Side-chain edits in a nanobody against a Dyadobacter UPF0278 protein

The target is a DNA-binding protein of the UPF0278 family from Dyadobacter, and the sequence here may be one domain of it. The site is mostly helical, with a central hydrophobic patch and acidic residues to one side. The binder is a 124-residue nanobody.

Target sequence: MDQLDSFDRDIHSMTGFIENIENALALLSLDCNADPAVYAELVRNKMDYAGLLEDVKKKREAYIVSRQQNATGKATAATKKEYDRRNKAYLSTRSNYLKPGDN

Starting nanobody: QVKLEESGGGSVQTGGSLRLTCAASGRTYSVFTMGWFRQAPGKEREFVSGIFLNDGSTGYADSVKGRFTISRDNAKNTVDLQMNSLKPEDTAIYYCAASLSPYVSPGPEDYRYWGQGTQVTVSS

Here is the predicted structure of the unmutated complex.
Amino acid sequence: MDQLDSFDRDIHSMTGFIENIENALALLSLDCNADPAVYAELVRNKMDYAGLLEDVKKKREAYIVSRQQNATGKATAATKKEYDRRNKAYLSTRSNYLKPGDN
Amino acid sequence: QVKLEESGGGSVQTGGSLRLTCAASGRTYSVFTMGWFRQAPGKEREFVSGIFLNDGSTGYADSVKGRFTISRDNAKNTVDLQMNSLKPEDTAIYYCAASLSPYVSPGPEDYRYWGQGTQVTVSS
């Protein structure tokens, strides 16, 4: 799987989830019997996930820059190293949350 | 409020199979992850499996990997746990749980809604 395709797939999925949380918040705001703690938790979850989405977008842009530098025959070890470090951190964070039962 | 109802429990011989279903009702639009926990007598409630409803990403406890499969039906607001190659140590009350988080967590404290549980008994 192309790394760029992987970023785009993740961005699409994460954007869809944020839209679903926004819809849930709108429905809860119209429900006078809804638990305000549920609303507050969803707001926090939305904000946390939006931060992760922005991080993925930044990694995608950094990957594009590094790929362009490599294609011109001038790639710095620092640029490639920084991209690899950021990508590894993202995958580790996502994997930790999507891999329950790790004990 | 979200209400979770489990079904499909029962007794089976070692090596047998059972399929559990959890049906969610109420404000289901606020639930994003569902999962299964189990509790054997004298033991703490332990994570079995979970699924992120939006993209179908799954997680499994090591003790059930390869034997149990979790699946979802978003149109019916249900999650199923197919349990194959059952062993006596799988004997427990199985609880459905749901959370507002996109992450499949093994921690029961991360789940806001719980079912009443369904008994699964696996005999020798």

Numbering is sequential along each chain, with no antibody scheme. All structures and binding effects below are model predictions, and none is an experimental measurement.

At the start, the nanobody's CDR1 loop covers the target's helix around Ile21 and Ala24, CDR2 reaches Phe17 and Leu98, and CDR3 spans the helix from Val38 to Tyr49 and the stretch around Pro100. Edits are always in the nanobody. Each mutant is made from, and compared with, the best design so far, which I call the template.

1. Arg112 to His ranks far worse. In the template, this CDR3 arginine rests against the target's Val38 and forms a salt bridge with Glu41. Histidine is shorter and mostly uncharged at neutral pH, so it probably cannot replace that ion pair. The mutant has no reliable placement on the target, so its own contacts are unknown.

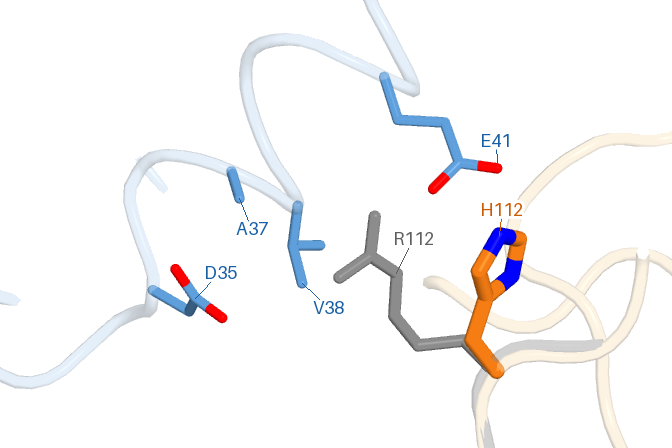
Arg112 to His, overlaid on the template's pose near target Val38 and Glu41, with the old side chain gray, the new one orange and target residues blue. Throughout, dashed lines are the polar contacts of just the one model drawn; the description keeps to bonds found in a majority of the models.

2. Tyr29 to Asn with Phe32 to Gly is predicted to impair binding severely. Both CDR1 rings cover largely nonpolar target surface: Tyr29 lies on Ala24, Leu27 and Leu28, and Phe32 on Phe17, Asn20, Ile21 and Leu42. A small amide and a glycine would leave much of it bare. No dependable pose emerges, and the two edits' effects cannot be separated.

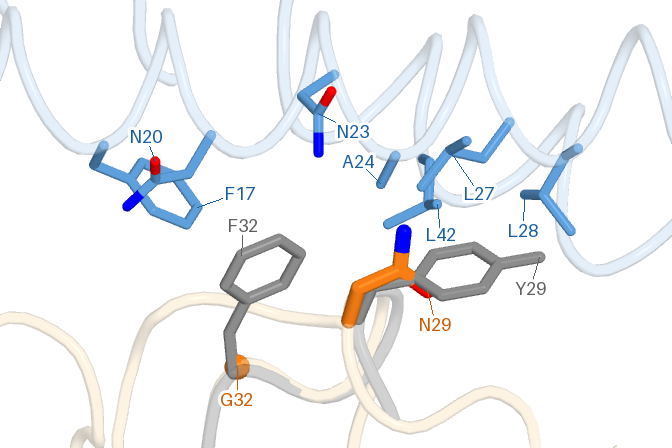
Tyr29 to Asn and Phe32 to Gly, overlaid on the template's pose beside target Phe17, Ala24, Leu27 and Leu28.

3. Arg27 to Lys ranks about the same, and the template stays. Lysine keeps this CDR1 position's salt bridge to the target's Asp31, which suggests that either long, positive side chain will serve. A backbone hydrogen bond between the nanobody's Val104 and the target's Tyr97 disappears without evident cost.

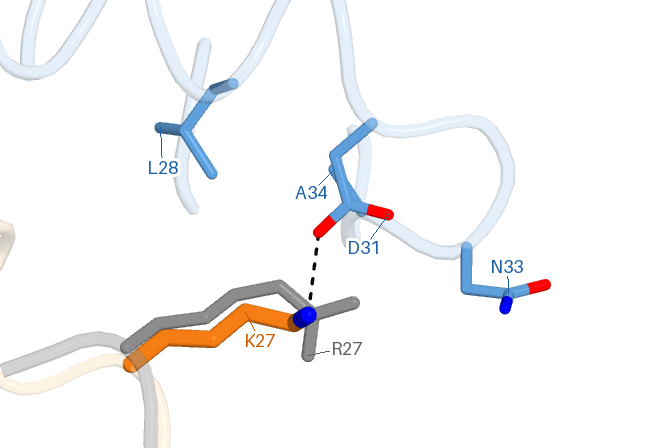
Arg27 to Lys near target Leu28, Asp31 and Ala34.

4. Tyr29 to Asp with Phe32 to Tyr makes the modelled interaction much weaker, and the pose becomes uncertain. Aspartate brings a charge to where a ring covered the target's Leu27 and Leu28. Tyrosine keeps the ring at 32 but adds a hydroxyl near Ile21 and Leu42. Burying an unpaired polar group is costly, so either edit could be responsible.

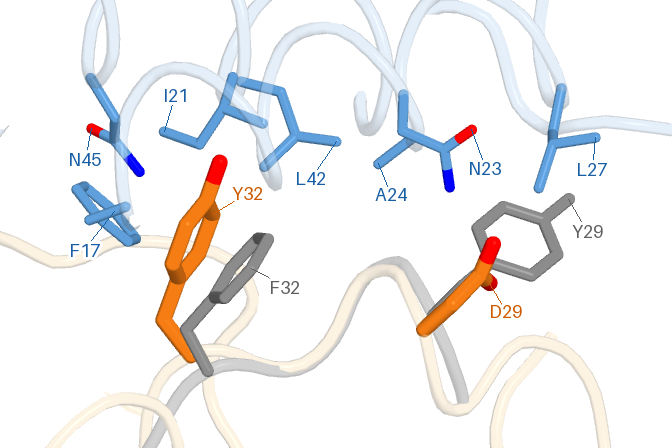
Tyr29 to Asp and Phe32 to Tyr, overlaid on the template's pose near target Ile21, Ala24, Leu27 and Leu42.

5. Gly59 to Glu with Tyr103 to Met is computed to be roughly neutral and is not carried forward. In CDR2, Gly59 only grazes the target's Leu98 and Pro100, and glutamate finds no lasting partner. In CDR3, methionine keeps the tyrosine's contact with target Tyr97 and trades Tyr49 for Leu98, so a flexible nonpolar chain seems acceptable here. The nanobody also loses Phe47's contact with target Pro100 and the Val104 hydrogen bond.

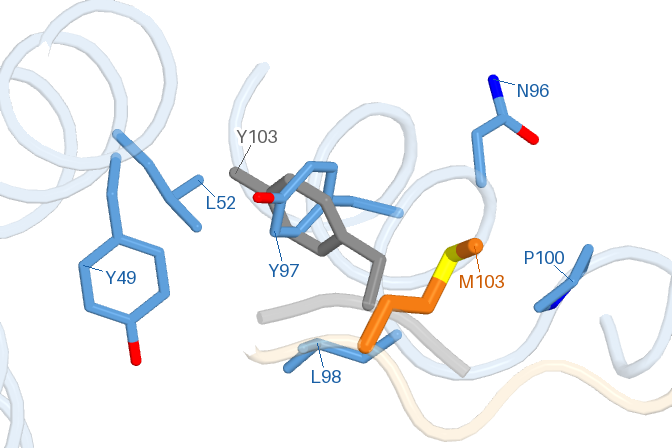
Tyr103 to Met among target Tyr49, Tyr97 and Leu98.

6. Leu100 to Arg with Val104 to Pro, both in CDR3, ranks far worse. Arginine retains leucine's contacts with the target's Val38, Glu41 and Leu42 and its backbone hydrogen bond to Asn45, and adds a salt bridge to Glu41. Proline still hydrogen-bonds to target Tyr97 but leaves Pro100, as do the nanobody's Phe47 and Pro106, while Arg112 loses target Val38. These losses may outweigh the salt bridge and the new CDR2 contacts with target Ser13, Phe17 and Arg94.

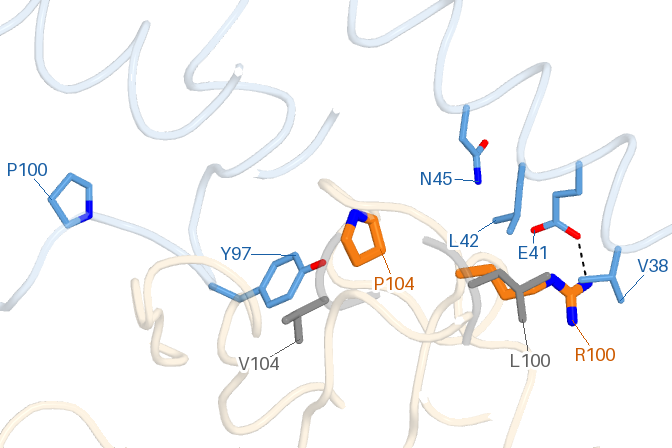
Leu100 to Arg and Val104 to Pro, with target Glu41, Leu42, Tyr97 and Pro100.

7. Phe32 to Leu with Ser105 to Asn is computed to be strongly unfavorable, leaving no trustworthy pose. Leucine is hydrophobic but lacks the broad, flat face that phenylalanine offers the target's Phe17 and Ile21. Ser105 in CDR3 only brushes target Pro100, so I suspect the edit at 32, though the pair does not isolate it.

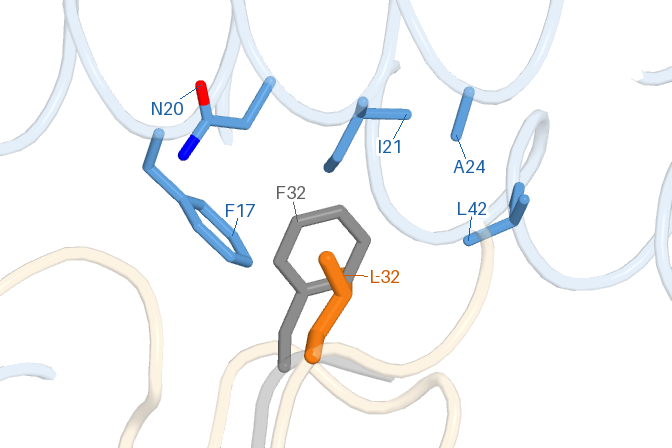
Phe32 to Leu beside target Phe17, Ile21 and Leu42.

8. With Phe32 to Tyr and Asp55 to Val, the modelled interaction gets far weaker. Asp55 in CDR2 has only marginal contact with the target's Ser13, whereas Phe32 sits in the hydrophobic patch. As in mutant 4, a design with tyrosine at 32 cannot be placed reliably. The hydroxyl may fit poorly, but both cases include a second edit.

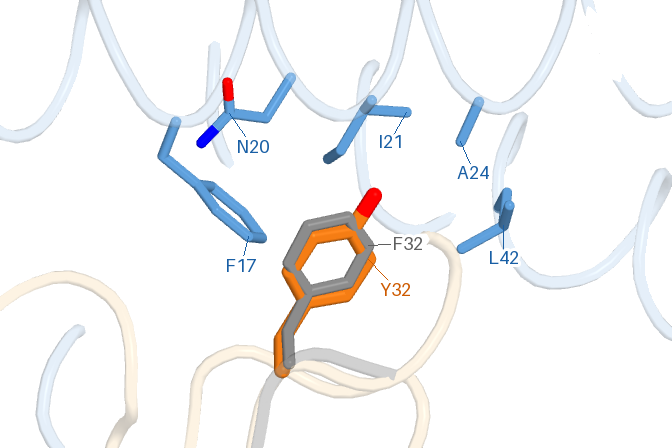
Phe32 to Tyr near target Phe17, Asn20, Ile21 and Leu42.

9. Ser30 to Asp is predicted to impair binding. This CDR1 serine lightly touches the target's Ala24, Val38 and Leu42. Aspartate makes firmer contact with Val38, but a carboxylate probably pays to shed water against such nonpolar surface. The Val104 backbone hydrogen bond is also lost.

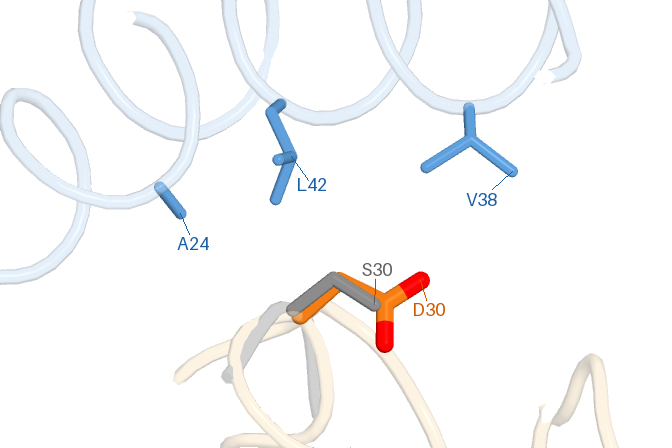
Ser30 to Asp near target Ala24, Val38 and Leu42.

10. Phe32 to Trp, on its own, ranks far worse and yields no credible pose. Tryptophan is still aromatic and largely hydrophobic, but its double ring may be too bulky for the space among the target's Phe17, Asn20, Ile21 and Leu42. This position appears to select for shape as well as hydrophobicity.

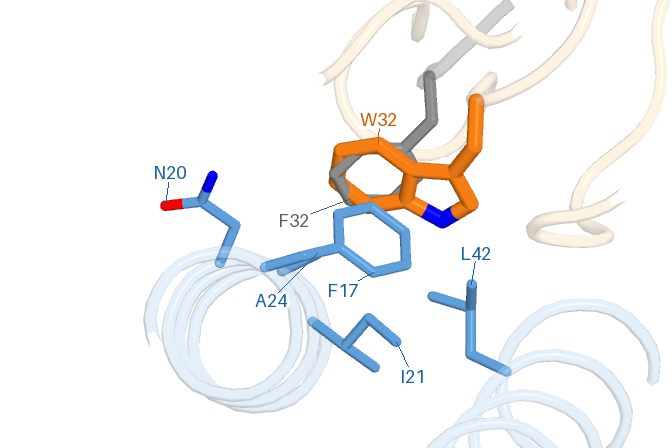
Phe32 to Trp among target Phe17, Asn20, Ile21 and Leu42.

11. Leu100 to Ser weakens the modelled interaction. Serine hydrogen-bonds to the target's Glu41 and Asn45 and keeps both the Leu42 contact and the backbone bond to Asn45, but no longer reaches Val38. Elsewhere, the nanobody's Asn54 and Arg112 gain target Phe17 and Ala37, and the Val104 bond goes. The new hydrogen bonds apparently do not repay the loss of leucine's nonpolar bulk.

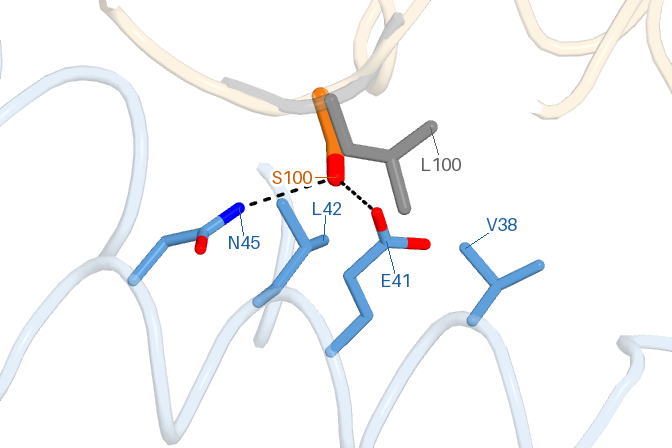
Leu100 to Ser with target Val38, Glu41, Leu42 and Asn45.

12. Leu100 to Thr with Tyr103 to Arg is computed to be unfavorable. Threonine behaves like serine, bonding to the target's Glu41 and Asn45 while giving up Val38. Arginine keeps target Tyr97 and exchanges Tyr49 for Leu52. The nanobody's Arg112 gains a salt bridge to target Asp35 and Asn54 gains Phe17, while the Val104 bond is lost. The result fits a preference for leucine at 100, though Arg103 may contribute.

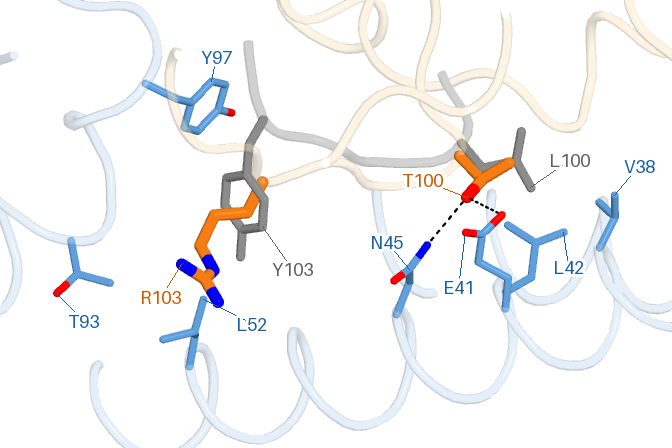
Leu100 to Thr and Tyr103 to Arg, with target Glu41, Asn45, Leu52 and Tyr97.

13. Phe32 to His with Tyr103 to Arg is predicted to impair binding greatly. Of phenylalanine's target partners, the smaller, more polar histidine keeps only Ile21, while arginine lies against Tyr49 and Leu52. The nanobody shifts: Asn54 gains target Phe17, but Phe47 and Pro106 leave target Pro100 and the Val104 bond breaks. Poorer coverage of the hydrophobic patch is a plausible cause, although neither edit is tested alone.

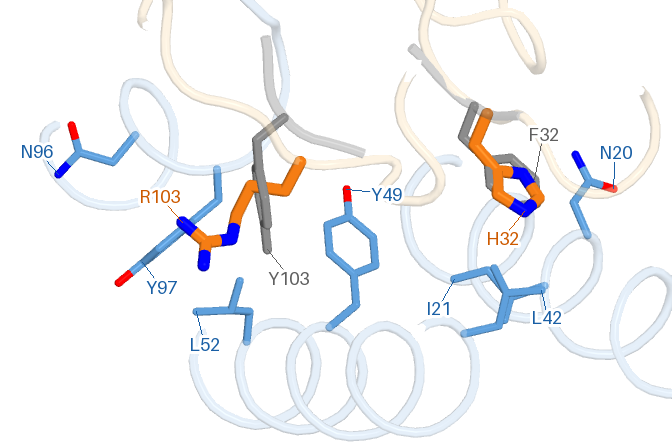
Phe32 to His and Tyr103 to Arg, with target Ile21, Leu42, Tyr49 and Leu52.

14. Thr58 to Tyr with Pro102 to Gly ranks better, and both edits enter the template. In CDR2, threonine just reaches the target's Leu98, whereas tyrosine skims the stretch from Lys99 to Asn103. In CDR3, glycine retains only faint traces of proline's contacts with target Phe17 and Tyr49, and the Val104 bond is lost. The contacts do not explain the gain, and neither edit can be credited separately.

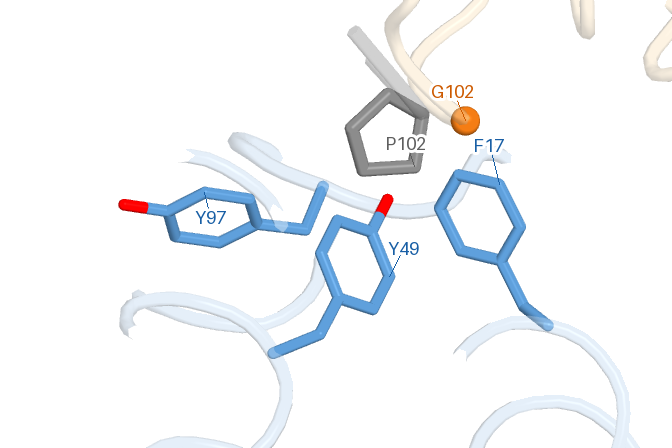
Pro102 to Gly near target Phe17, Tyr49 and Tyr97.

15. Gly102 to His makes the modelled interaction stronger, and this mutant becomes the template. Where glycine hardly engages the target's Phe17 and Tyr49, histidine sits against both. Its ring probably fills the vacant space and suits these aromatic neighbors. The nanobody's Val104 also gains contact with target Pro100, while Asp55 loses a hydrogen bond to target Ser13.

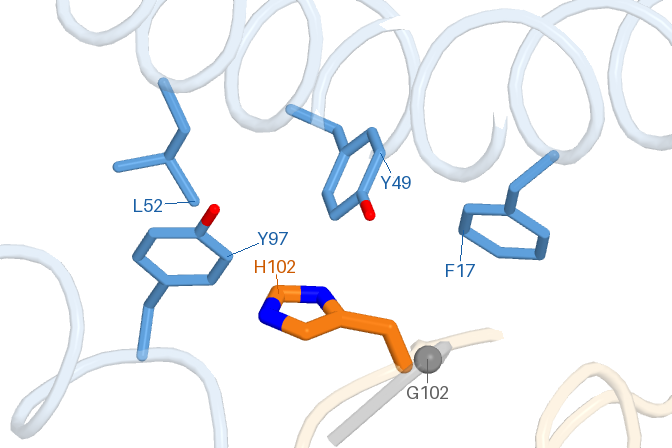
Gly102 to His beside target Phe17, Tyr49, Leu52 and Tyr97.

16. Phe32 to Ile with Gly59 to Pro ranks far worse than the new template, with no reliable pose. Branched isoleucine is unlikely to reproduce the flat ring's fit against the target's Phe17, Ile21 and Leu42. Gly59 scarcely touches target Gly101, but proline could strain the CDR2 backbone, so either edit may be at fault.

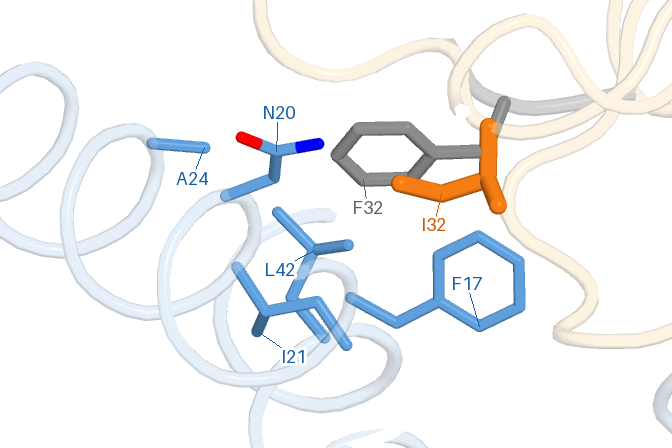
Phe32 to Ile near target Phe17, Ile21 and Leu42.

17. Ser101 to Leu is computed to be highly unfavorable. Both side chains make only slight contact with the target's Asn45, yet the pose moves. The nanobody's Phe32 loses target Phe17 and Leu42, and Asn54 loses Phe17 too. The likely reading is that extra bulk at this CDR3 position displaces neighbors that do the binding.

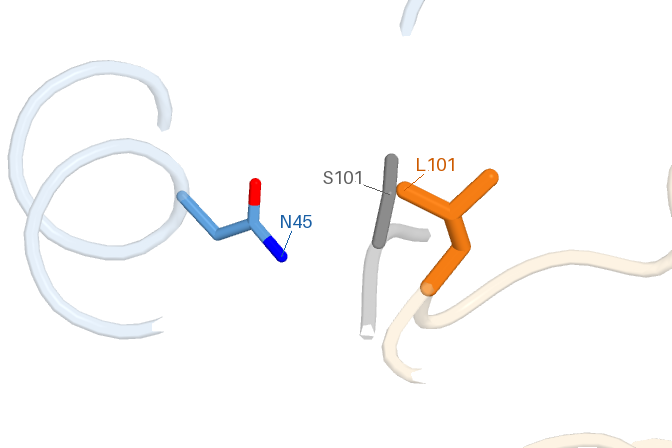
Ser101 to Leu beside target Asn45.

18. Tyr58 to Arg with Leu100 to Glu leaves the modelled interaction much weaker and the placement unresolved. In this template, Tyr58 only grazes the target's Gly101, while Leu100 lies against Val38, Glu41 and Leu42. Glutamate would put a negative charge beside Glu41 and two nonpolar residues. That is a plausible penalty, but Arg58 may add to it.

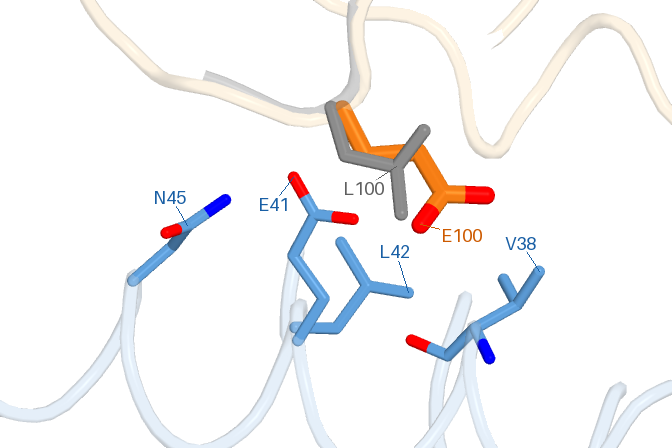
Leu100 to Glu, overlaid on the template's pose near target Val38, Glu41, Leu42 and Asn45.

The best design overall is mutant 15, which carries Thr58 to Tyr and Pro102 to His. It ranks far better than the starting nanobody, and its interface is predicted with confidence.

Final nanobody: QVKLEESGGGSVQTGGSLRLTCAASGRTYSVFTMGWFRQAPGKEREFVSGIFLNDGSYGYADSVKGRFTISRDNAKNTVDLQMNSLKPEDTAIYYCAASLSHYVSPGPEDYRYWGQGTQVTVSS

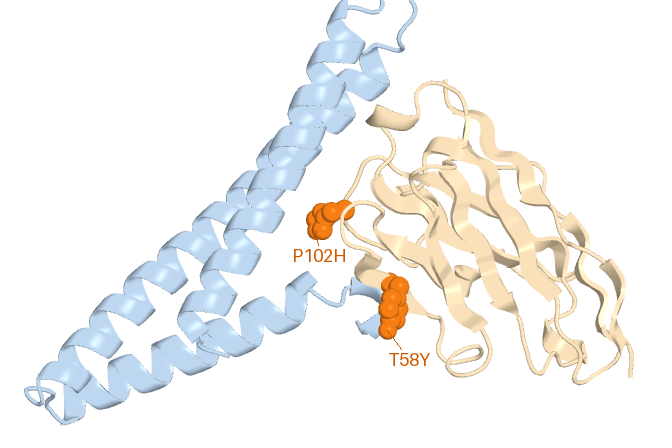
The final complex, with the target pale blue, the nanobody pale orange and the side chains changed from the start as orange spheres.

For this target, the predictions favor close-fitting cover of the hydrophobic patch. The nanobody's Phe32 lies on target Phe17, Asn20, Ile21 and Leu42, and every mutant replacing it ranks far worse, although only tryptophan is tested alone. Leucine is favored at nanobody position 100, against target Val38, Glu41 and Leu42. Tyr29 covers target Ala24, Leu27 and Leu28 and seems worth keeping, on the evidence of paired edits. At nanobody position 102, histidine is preferred to glycine against target Phe17 and Tyr49, in a design that also carries Tyr58.

At the acidic edge, the predictions favor long, positive side chains on the binder: Arg112 for the target's Glu41, and arginine or lysine at 27 for Asp31. Nanobody position 103 appears more tolerant, and Val104's backbone bond to target Tyr97 looks dispensable. The binder changes to avoid are histidine at 112, a different ring size at 32, aspartate at 30, a bulky residue such as leucine at 101, and polar or charged replacements for Leu100, even when they add hydrogen bonds or a salt bridge.